Engineer: The target is the RNA-binding protein KhpA from an Armatimonadota bacterium: MGYGEFVEYCVKGLVANPEAVDIEVIEEGDAYVVRIKTDPEDVGKVIGKNGRLITAIRSIVSAAAEKKGEKAFVKVLTDSDE

The starting antibody Fv, numbered sequentially along each chain, is: VH: EVQLVESGGGLVQPGGSLRLSCAASEFTFSKYFMSWVRQAPGKGLEWVSVIYLKGDTNYADSVKGRFTISRDNSKNTLYLQMNSLRAEDTGVYYCARVTASFRMYWGQGTLVTVSS VL: DIQMTQSPSSLSASVGDRVTITCQASQDVYRYLNWYQQKPGKAPKLLIFDATSLETGVPSRFSASGSGTDFTFTISSLQPEDIATYYCHQHFRLPWTFGQGTRLEIK

Computed backbone of the complex, before any changes:
């Protein structure tokens, strides 16, 4: 299971509109970037109370990457991000 | 160009209240998180609160229960209601537009002075 | 809470000097770290995001590196307009925290 599949599984379980979830993994320099796009109404559900959910997702992705000798981090995107 | 203009600062006695406003223009206000960050005179920056797209909020422990962040997307305005003010709340309060990846773009600030 | 410690607290340098500021996190923040510049009497301005990426419109003399707990911010050739206080900021976990700032002056 790759970073994208893991993050997609988690995010789709957290949001009200799973059909709007778009997960893209891109390579930037020496790292993978997992880009999360959701319905704008669901962004707060991915962040979670006190940011706990996004922090947990970030922690697991980073730990999994370290085990593989890789670098990876997670970005939540909105329509206003490029 | 993104514009954030804070207002409502002033002199208030300990135990008093103030309501800060931040008027936003030149961007789609409803698509961004918004935050307040403060700076005591001669000191560093301290995050105060954030509000997400649909009204969920988080607060620094030092202001929980006393401050309330809110937004009115129809007026492109962010608010901070400050109750039970203390001397240590004195500082410049900055409004910030926050991207989903937590980059901050700041207004020029409004001064709050809490003094007897 | 994650504490961010900057070094030095202040420094003076001449125009053209290379300036280096460090930031140390009390816990791993991976690459979730930004750098802000605050000129005297002004609001902070974003210079660097995600530890190493230069914000649009920021001069190339500014750069940054690091990940995890140790981060470095560099001005390759100091200019008079770079007089400011510089802050690192972690956004890995709430509460978001800033370094105490590094005040930079021109000799």
């Amino acid at each position: 299971m790759g970073y994208g599949e893991f993050v997609e599984y988690c995010v789709k379980g957290l949001v009200a509109n799973p059909e709007a979830v778009d997960i893209e993994v891109i390579e930037e320099g020496d790292a993978y970037v997992v880009r999360i796009k959701t319905d704008p109404e669901d962004v707060g559900k991915v962040i979670g109370k006190n940011g706990r959910l996004i922090t947990a997702i970030r922690s697991i992705v980073s730990a999994a990457a370290e085990k593989k000798g890789e670098k990876a981090f997670v970005k939540v995107l909105t329509d206003s991000d490029e | 160009e993104v514009q954030l203009v804070e207002s409502g600062g002033g002199l208030v006695q300990p135990g008093g209240s103030l309501r800060l406003s931040c008027a936003a223009s030149e961007f789609t206000f409803s698509k961004y998180f918004m935050s307040w960050v403060r700076q005591a005179p001669g000191k560093g920056l301290e995050w105060v609160s954030v509000i997400y797209l649909k009204g969920d909020t988080n607060y620094a422990d030092s202001v929980k229960g006393r401050f309330t962040i809110s937004r009115d997307n129809s007026k492109n305005t962010l608010y901070l209601q400050m109750n039970s003010l203390r001397a240590e709340d004195t500082g410049v309060y900055y409004c910030a537009r926050v991207t989903a990846s937590f980059r901050m773009y700041w207004g020029q600030g409004t001064l709050v002075t809490v003094s007897s | 809470d994650i504490q961010m410690t900057q070094s030095p607290s202040s420094l003076s340098a001449s125009v053209g000097d290379r300036v280096t500021i460090t930031c140390q996190a009390s816990q791993d923040v991976y690459r979730y770290l930004n750098w802000y510049q605050q000129k005297p009497g002004k609001a902070p301005k974003l210079l660097i995001f995600d530890a190493t990426s230069l914000e649009t419109g920021v001069p190339s003399r500014f750069s940054a590196s690091g990940s995890g707990t140790d981060f470095t911010f560099t001005i390759s050739s100091l200019q008079p307009e770079d007089i400011a206080t510089y802050y690192c900021h972690q956004h890995f976990r709430l509460p978001w925290t800033f370094g105490q700032g590094t005040r930079l002056e021109i000799k």

Analyst: Every structure and outcome here is computed, not measured in an assay.

Engineer: Can you tell me whether heavy-chain K54G with light-chain R31L improves affinity for the target?

Analyst: Yes, predicted affinity improves, and this variant becomes the template, the best design so far. In CDR-H2, Gly54 gives up lysine's salt bridge to target Glu41 and forms a backbone-to-backbone hydrogen bond with target Pro40. In CDR-L1, Leu31 keeps arginine's packing against target Phe73 and adds Lys71. Elsewhere, packing appears at target Gly44 and Ser59, while heavy-chain Asn58 loses its hold on target Asn50. Neither mutation can take the credit alone.

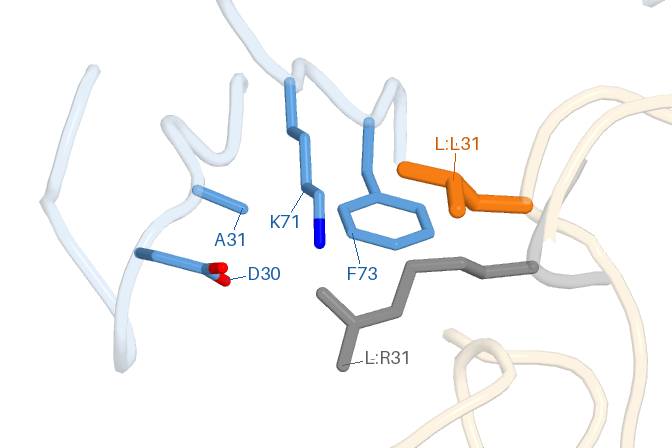
Light-chain R31L, with the old side chain gray, the new one orange, and target Lys71 and Phe73 among the residues in blue. Dashes in these pictures mark polar contacts in a single prediction; the text goes by what most predictions agree on, which may be fewer bonds.

Engineer: What happens to binding if we go with light-chain D28E?

Analyst: It is predicted to be roughly unchanged, so the template stays. Aspartate at this CDR-L1 position sits near another negative charge, target Glu66. Glutamate is one carbon longer but leaves that pairing in place.

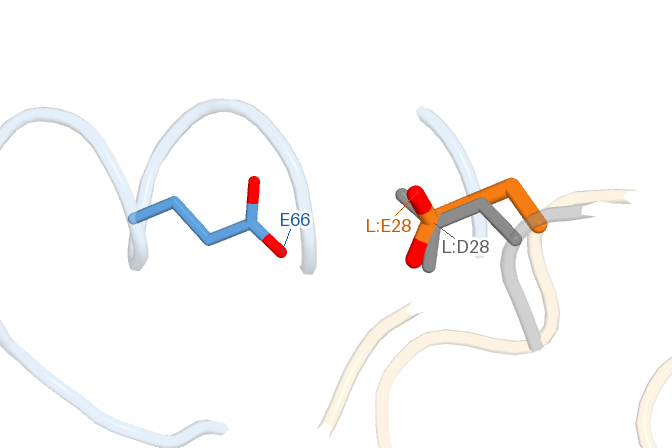
Light-chain D28E with target Glu66.

Engineer: Would the heavy-chain K31R variant be preferred over the template?

Analyst: No, neither is predicted to bind better, and lysine stays. Both side chains reach from CDR-H1 to lie against target Asp79 and form a salt bridge, so arginine appears to do the same job.

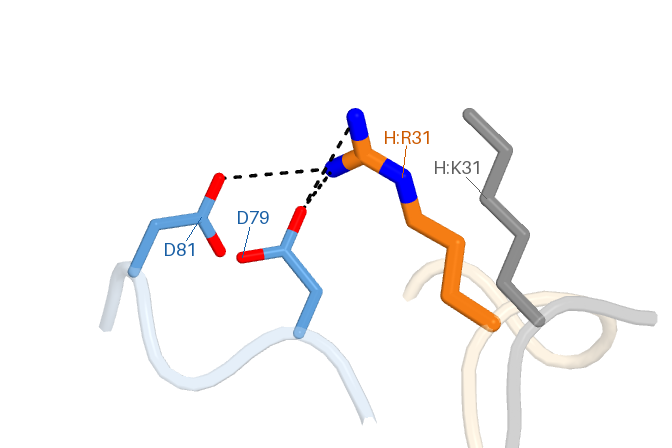
Heavy-chain K31R with target Asp79 and Asp81.

Engineer: Assess whether light-chain L94T damages binding.

Analyst: It does; predicted binding suffers badly, and we keep leucine. Leu94 in CDR-L3 rests against Asn50 in a target loop, whereas threonine hydrogen-bonds to that residue's backbone. Farther away, heavy-chain Leu53 and Gly54 lose their contacts with target Pro40, and light-chain Leu31 leaves target Lys71. The new bond seems a poor trade for that packing.

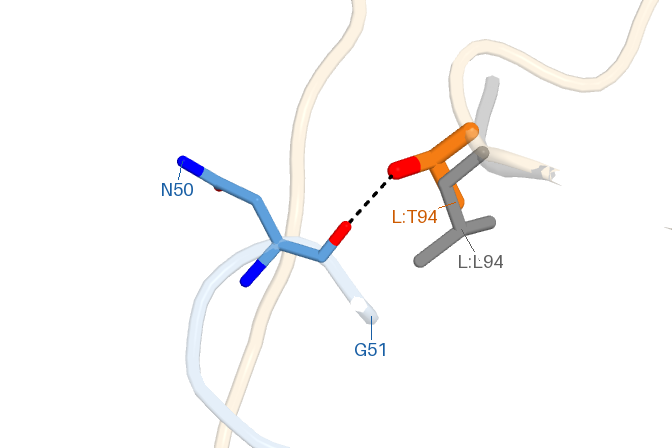
Light-chain L94T with target Asn50 and Gly51.

Engineer: Is binding lower or higher after light-chain Y30M?

Analyst: Much lower in the prediction, so tyrosine stays. Tyr30 in CDR-L1 lies across Ser62 and Glu66, a turn apart on a target helix. Methionine retains only Ser62. A broad, rigid ring probably covers this surface better than a slender, flexible chain.

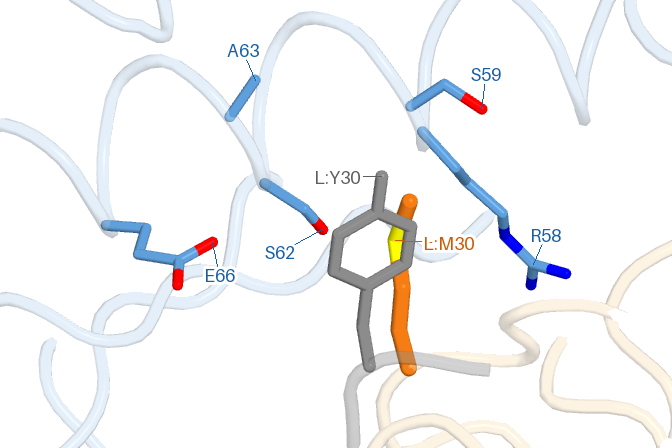
Light-chain Y30M with target helix residues including Ser62 and Glu66.

Engineer: Quick sanity check on heavy-chain K31R plus N58H: gain, loss, or wash?

Analyst: A large predicted loss, and the template stands. There, heavy-chain Lys31 pairs with target Asp79, while Asn58 in CDR-H2 only grazes target Ile47, Asn50 and Gly51. The variant cannot be placed reliably, so its contacts are unknown. Since K31R alone is neutral, suspicion falls on the histidine or the combination.

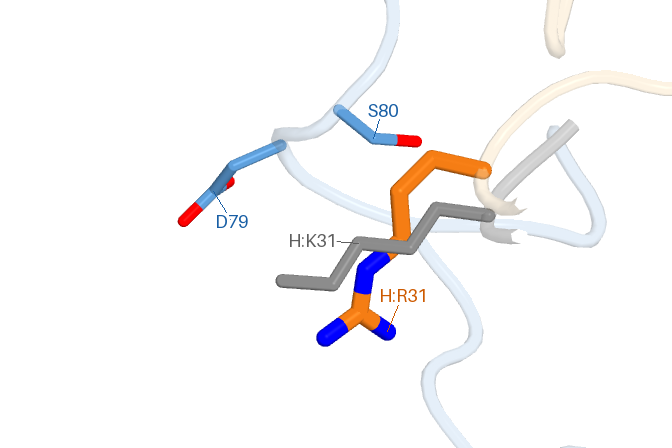
Heavy-chain K31R with target Asp79 and Ser80.

Engineer: Could you tell me whether light-chain L31M improves affinity?

Analyst: No, predicted affinity drops, and leucine remains. It contacts both Lys71 and Phe73 on a target strand, while methionine holds only Phe73. Leucine's forked tip may be better shaped to span the two.

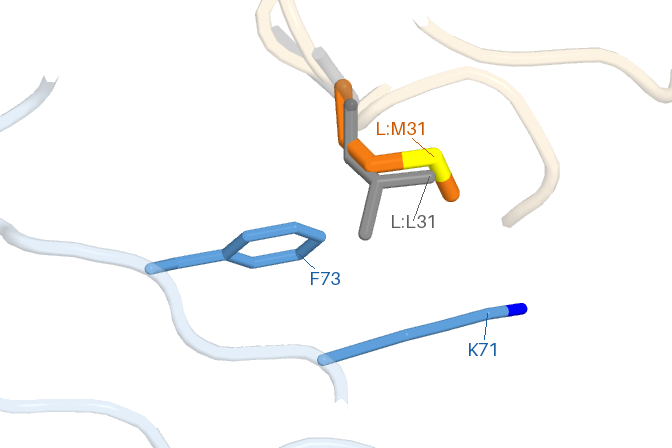
Light-chain L31M with target Lys71 and Phe73.

Engineer: What happens if we go with heavy-chain G54E and S101T?

Analyst: Predicted binding gets far weaker, so neither is kept. In the template, Gly54 bonds to the backbone of target Pro40, and Ser101 in CDR-H3 hydrogen-bonds to target Lys75. The variant has no trustworthy pose. Glutamate might strain the loop or repel target Glu41, but this pair cannot separate that from the threonine's effect.

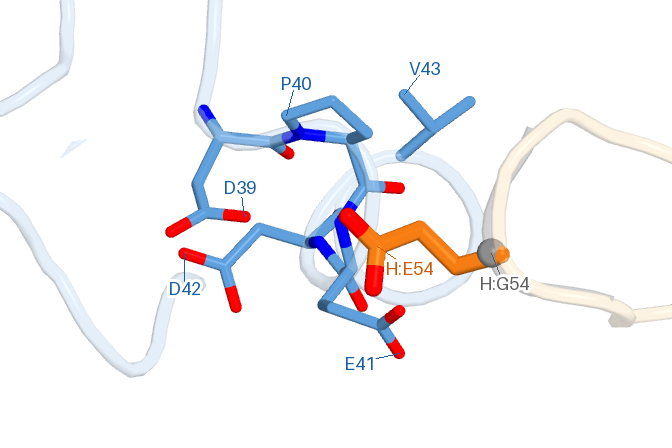
Heavy-chain G54E, laid onto the template's pose, with target residues including Pro40 and Glu41.

Engineer: Would the heavy-chain F102I variant be preferred over the template?

Analyst: Yes, it is predicted to bind better and becomes the template. Phe102 in CDR-H3 only brushes target Arg58, and isoleucine makes no consistent target contact. The backbone of light-chain His91 also loses its hydrogen bond to that arginine. These contacts do not explain the gain.

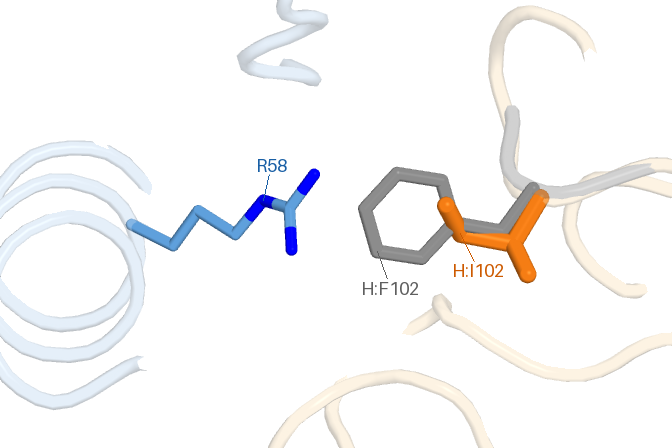
Heavy-chain F102I with target Arg58.

Engineer: Assess whether heavy-chain Y52S with D56L damages binding.

Analyst: It does; modelled binding suffers severely, and both are dropped. In the template's CDR-H2, Tyr52 covers target Val43 and Ile47, and Asp56 sits against target Gly44. The variant's placement is too uncertain to read. Serine would plausibly leave that hydrophobic patch uncovered, though the leucine may share the blame.

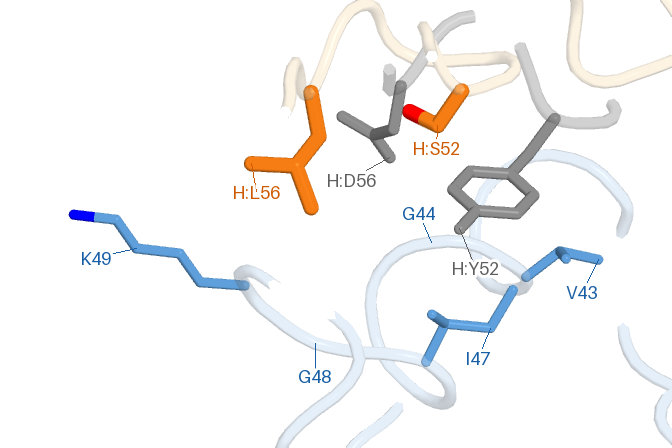
Heavy-chain Y52S and D56L with target residues including Val43, Gly44 and Ile47.

Engineer: Is binding lower or higher after heavy-chain L53V with light-chain R93F?

Analyst: Higher, by prediction, and both join the template. In CDR-H2, the shorter valine keeps target Pro40 but lets go of Val43. In CDR-L3, phenylalanine lies against target Thr55, as arginine does. Heavy-chain Asp56 gains a hydrogen bond to the backbone of target Gly44, while heavy-chain Lys31 loses a backbone bond to target Asp79. CDR-H2 may settle better, or the ring may suit threonine's methyl group; the effects are not isolated.

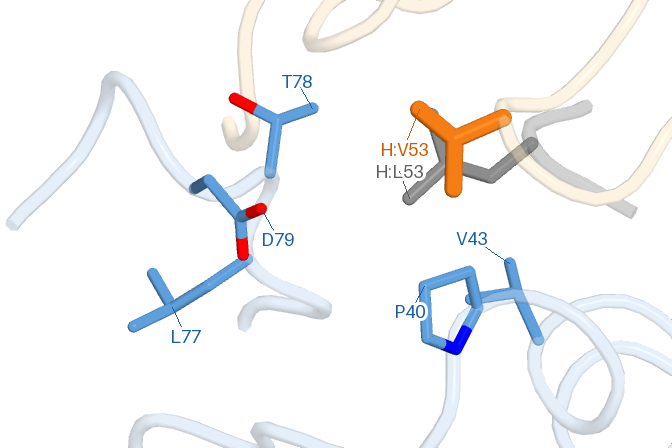
Heavy-chain L53V with target residues including Pro40 and Val43.

Engineer: Quick check on heavy-chain S101T alone: gain, loss, or wash?

Analyst: A large computed loss, so serine stays. Its hydrogen bond to target Lys75 gives way to simple packing. Threonine also has a hydroxyl, but its extra methyl may keep it from pointing at the lysine. This mutation could also account for the earlier loss alongside G54E.

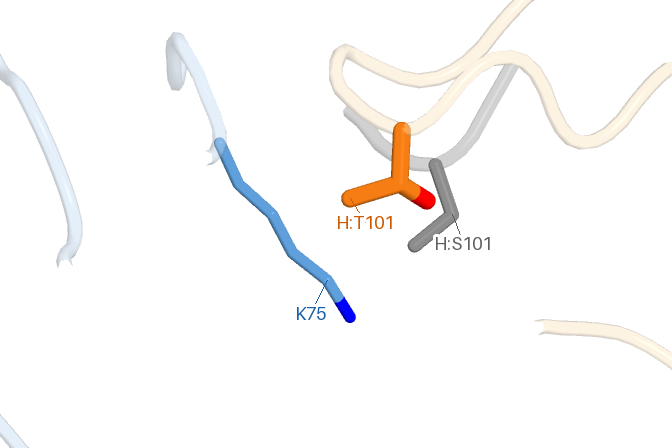
Heavy-chain S101T with target Lys75.

Engineer: Can you tell me whether light-chain Y32Q improves affinity?

Analyst: No, predicted affinity drops sharply, and the template holds. Tyr32 in CDR-L1 lies against target Arg58 and Phe73 and hydrogen-bonds to the backbone of target Val74. Glutamine keeps only Phe73. New heavy-chain contacts with target Asn50, Thr78 and Ser80 apparently cannot replace a residue that bridges helix and strand.

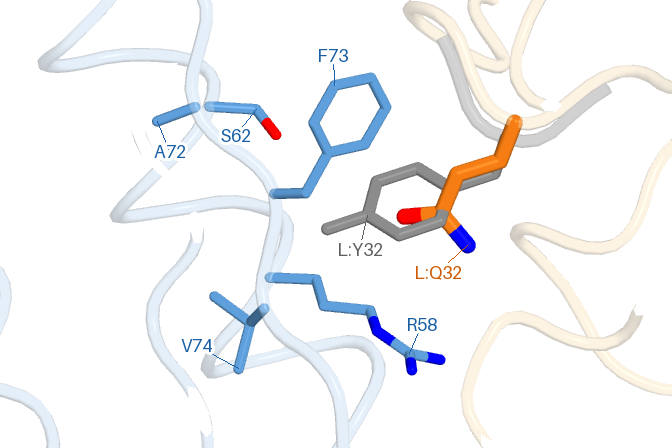
Light-chain Y32Q with target residues including Arg58, Phe73 and Val74.

Engineer: What happens to binding with heavy-chain F33Y?

Analyst: Nothing really, according to the prediction, so phenylalanine stays. Both CDR-H1 rings contact target Val43 and Thr78. Tyrosine exchanges packing against target Val76 for hydrogen bonds to the backbone of Val76 and Leu77. Those bonds may only repay the cost of taking the hydroxyl out of water.

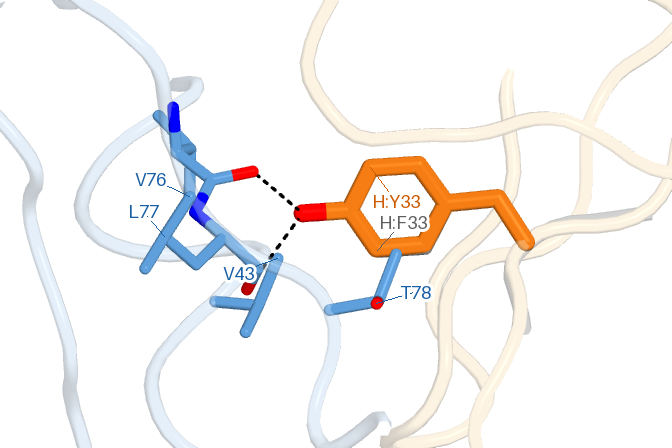
Heavy-chain F33Y with target Val43, Val76, Leu77 and Thr78.

Engineer: Would a variant with light-chain L31F and Y32W be preferred over the template?

Analyst: No, the template is expected to bind far better and is retained. Phe31 meets target Lys71 and Phe73, just as leucine does. Trp32 keeps target Arg58 and Phe73 but replaces the hydrogen bond to Val74 with packing. Y32Q loses that bond too, suggesting it matters, although the bulk of either new ring could contribute here.

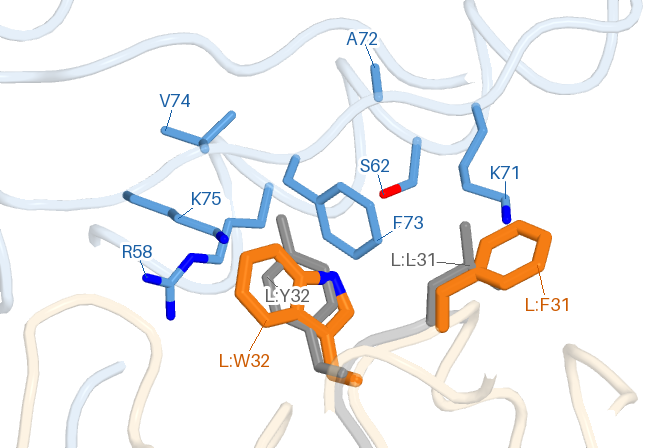
Light-chain L31F and Y32W with target residues including Arg58, Lys71, Phe73 and Val74.

Engineer: Assess whether light-chain H91Y damages binding.

Analyst: It doesn't; predicted binding improves, making this the template. His91 in CDR-L3 skims target Arg58, and tyrosine extends that faint contact to Phe73 and Lys75. Light-chain Asp50 is no longer near the like charge of target Glu28, while heavy-chain Lys64 loses a hydrogen bond to target Asn50. The larger ring may fill space better, but such light contacts leave the reason uncertain.

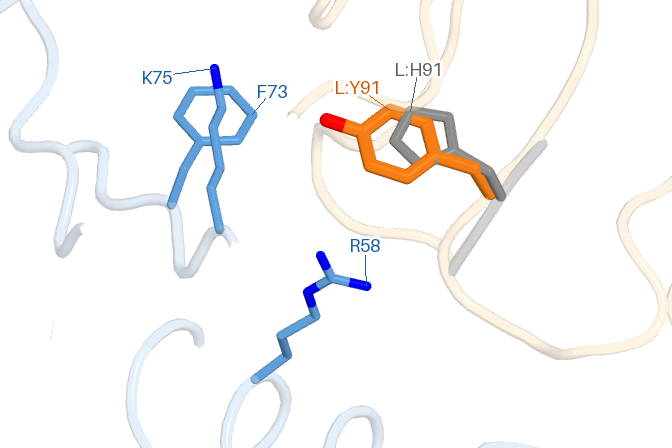
Light-chain H91Y with target Arg58, Phe73 and Lys75.

Engineer: Is binding lower or higher after heavy-chain K31H?

Analyst: Neither; predicted binding is essentially the same, and lysine stays. In this template, Lys31 rests against target Asp79 and shares a backbone hydrogen bond with it. Histidine keeps the packing and bonds instead to target Thr78 and Ser80. A full positive charge seems unnecessary here.

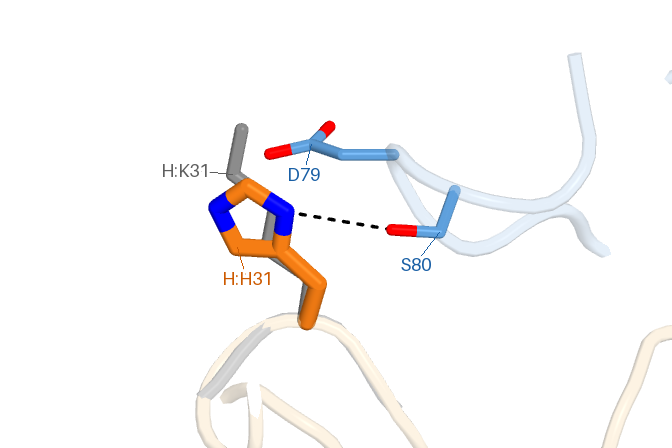
Heavy-chain K31H with target Asp79 and Ser80.

Engineer: Quick sanity check on heavy-chain F33I with light-chain L31I: gain, loss, or wash?

Analyst: A predicted loss, so neither is adopted. Heavy-chain Ile33 hardly reaches target Val43 and Thr78, which phenylalanine covers. Light-chain Ile31 keeps target Phe73 but loses Lys71, as methionine does. Among other shifts, heavy-chain Ser101 loses its bond to target Lys75, while heavy-chain Asp56 gains a salt bridge to target Lys45. Reduced packing at either mutated site could be responsible.

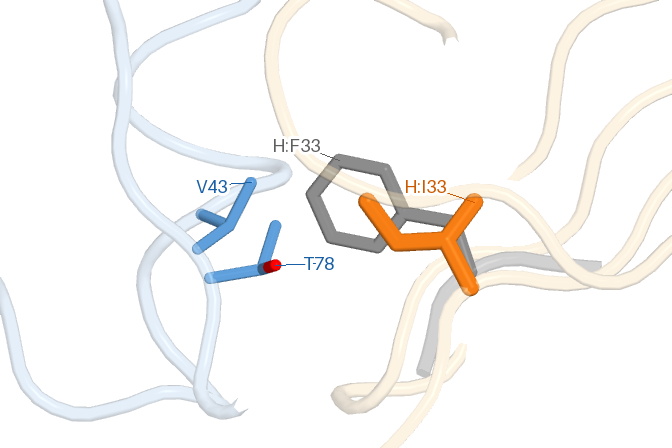
Heavy-chain F33I, with the template laid onto the variant's pose, beside target Val43 and Thr78.

Engineer: Which design comes out best overall?

Analyst: The one carrying heavy-chain L53V, K54G and F102I with light-chain R31L, H91Y and R93F. It is predicted to bind far better than the start, with a confidently modelled interface. Its sequence is: VH: EVQLVESGGGLVQPGGSLRLSCAASEFTFSKYFMSWVRQAPGKGLEWVSVIYVGGDTNYADSVKGRFTISRDNSKNTLYLQMNSLRAEDTGVYYCARVTASIRMYWGQGTLVTVSS VL: DIQMTQSPSSLSASVGDRVTITCQASQDVYLYLNWYQQKPGKAPKLLIFDATSLETGVPSRFSASGSGTDFTFTISSLQPEDIATYYCHQYFFLPWTFGQGTRLEIK

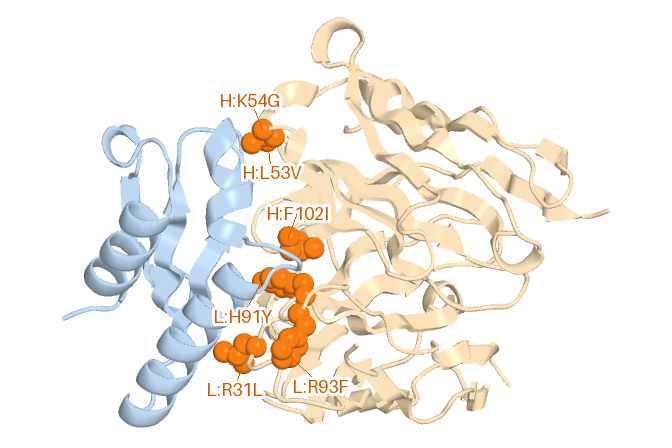
The final complex, with the target pale blue, the binder pale orange and side chains that differ from the start as orange spheres.

Engineer: What does this target want from a binder?

Analyst: The predictions favor light-chain tyrosines at 30 and 32, the first covering target Ser62 and Glu66, the second linking target Arg58, Phe73 and the Val74 backbone. They favor leucine at light-chain 31, spanning target Lys71 and Phe73, and at light-chain 94, against target Asn50.

On the heavy chain, they favor a small hydroxyl, Ser101, for target Lys75. With evidence mostly from paired mutations, they also favor aromatic rings at heavy-chain 33 and 52 around target Val43, compact Val53 and Gly54 beside target Pro40, and Asp56 at target Gly44, plus light-chain Phe93 on target Thr55. Heavy-chain Ile102 and light-chain Tyr91 each help despite little direct contact. Heavy-chain 31 tolerates lysine, arginine or histidine, and light-chain 28 takes either acid.

The predictions argue against methionine at light-chain 30 or 31, threonine at light-chain 94 or heavy-chain 101, and giving up the bond to target Val74. They do not reliably reward a new hydrogen bond that comes at the expense of existing packing.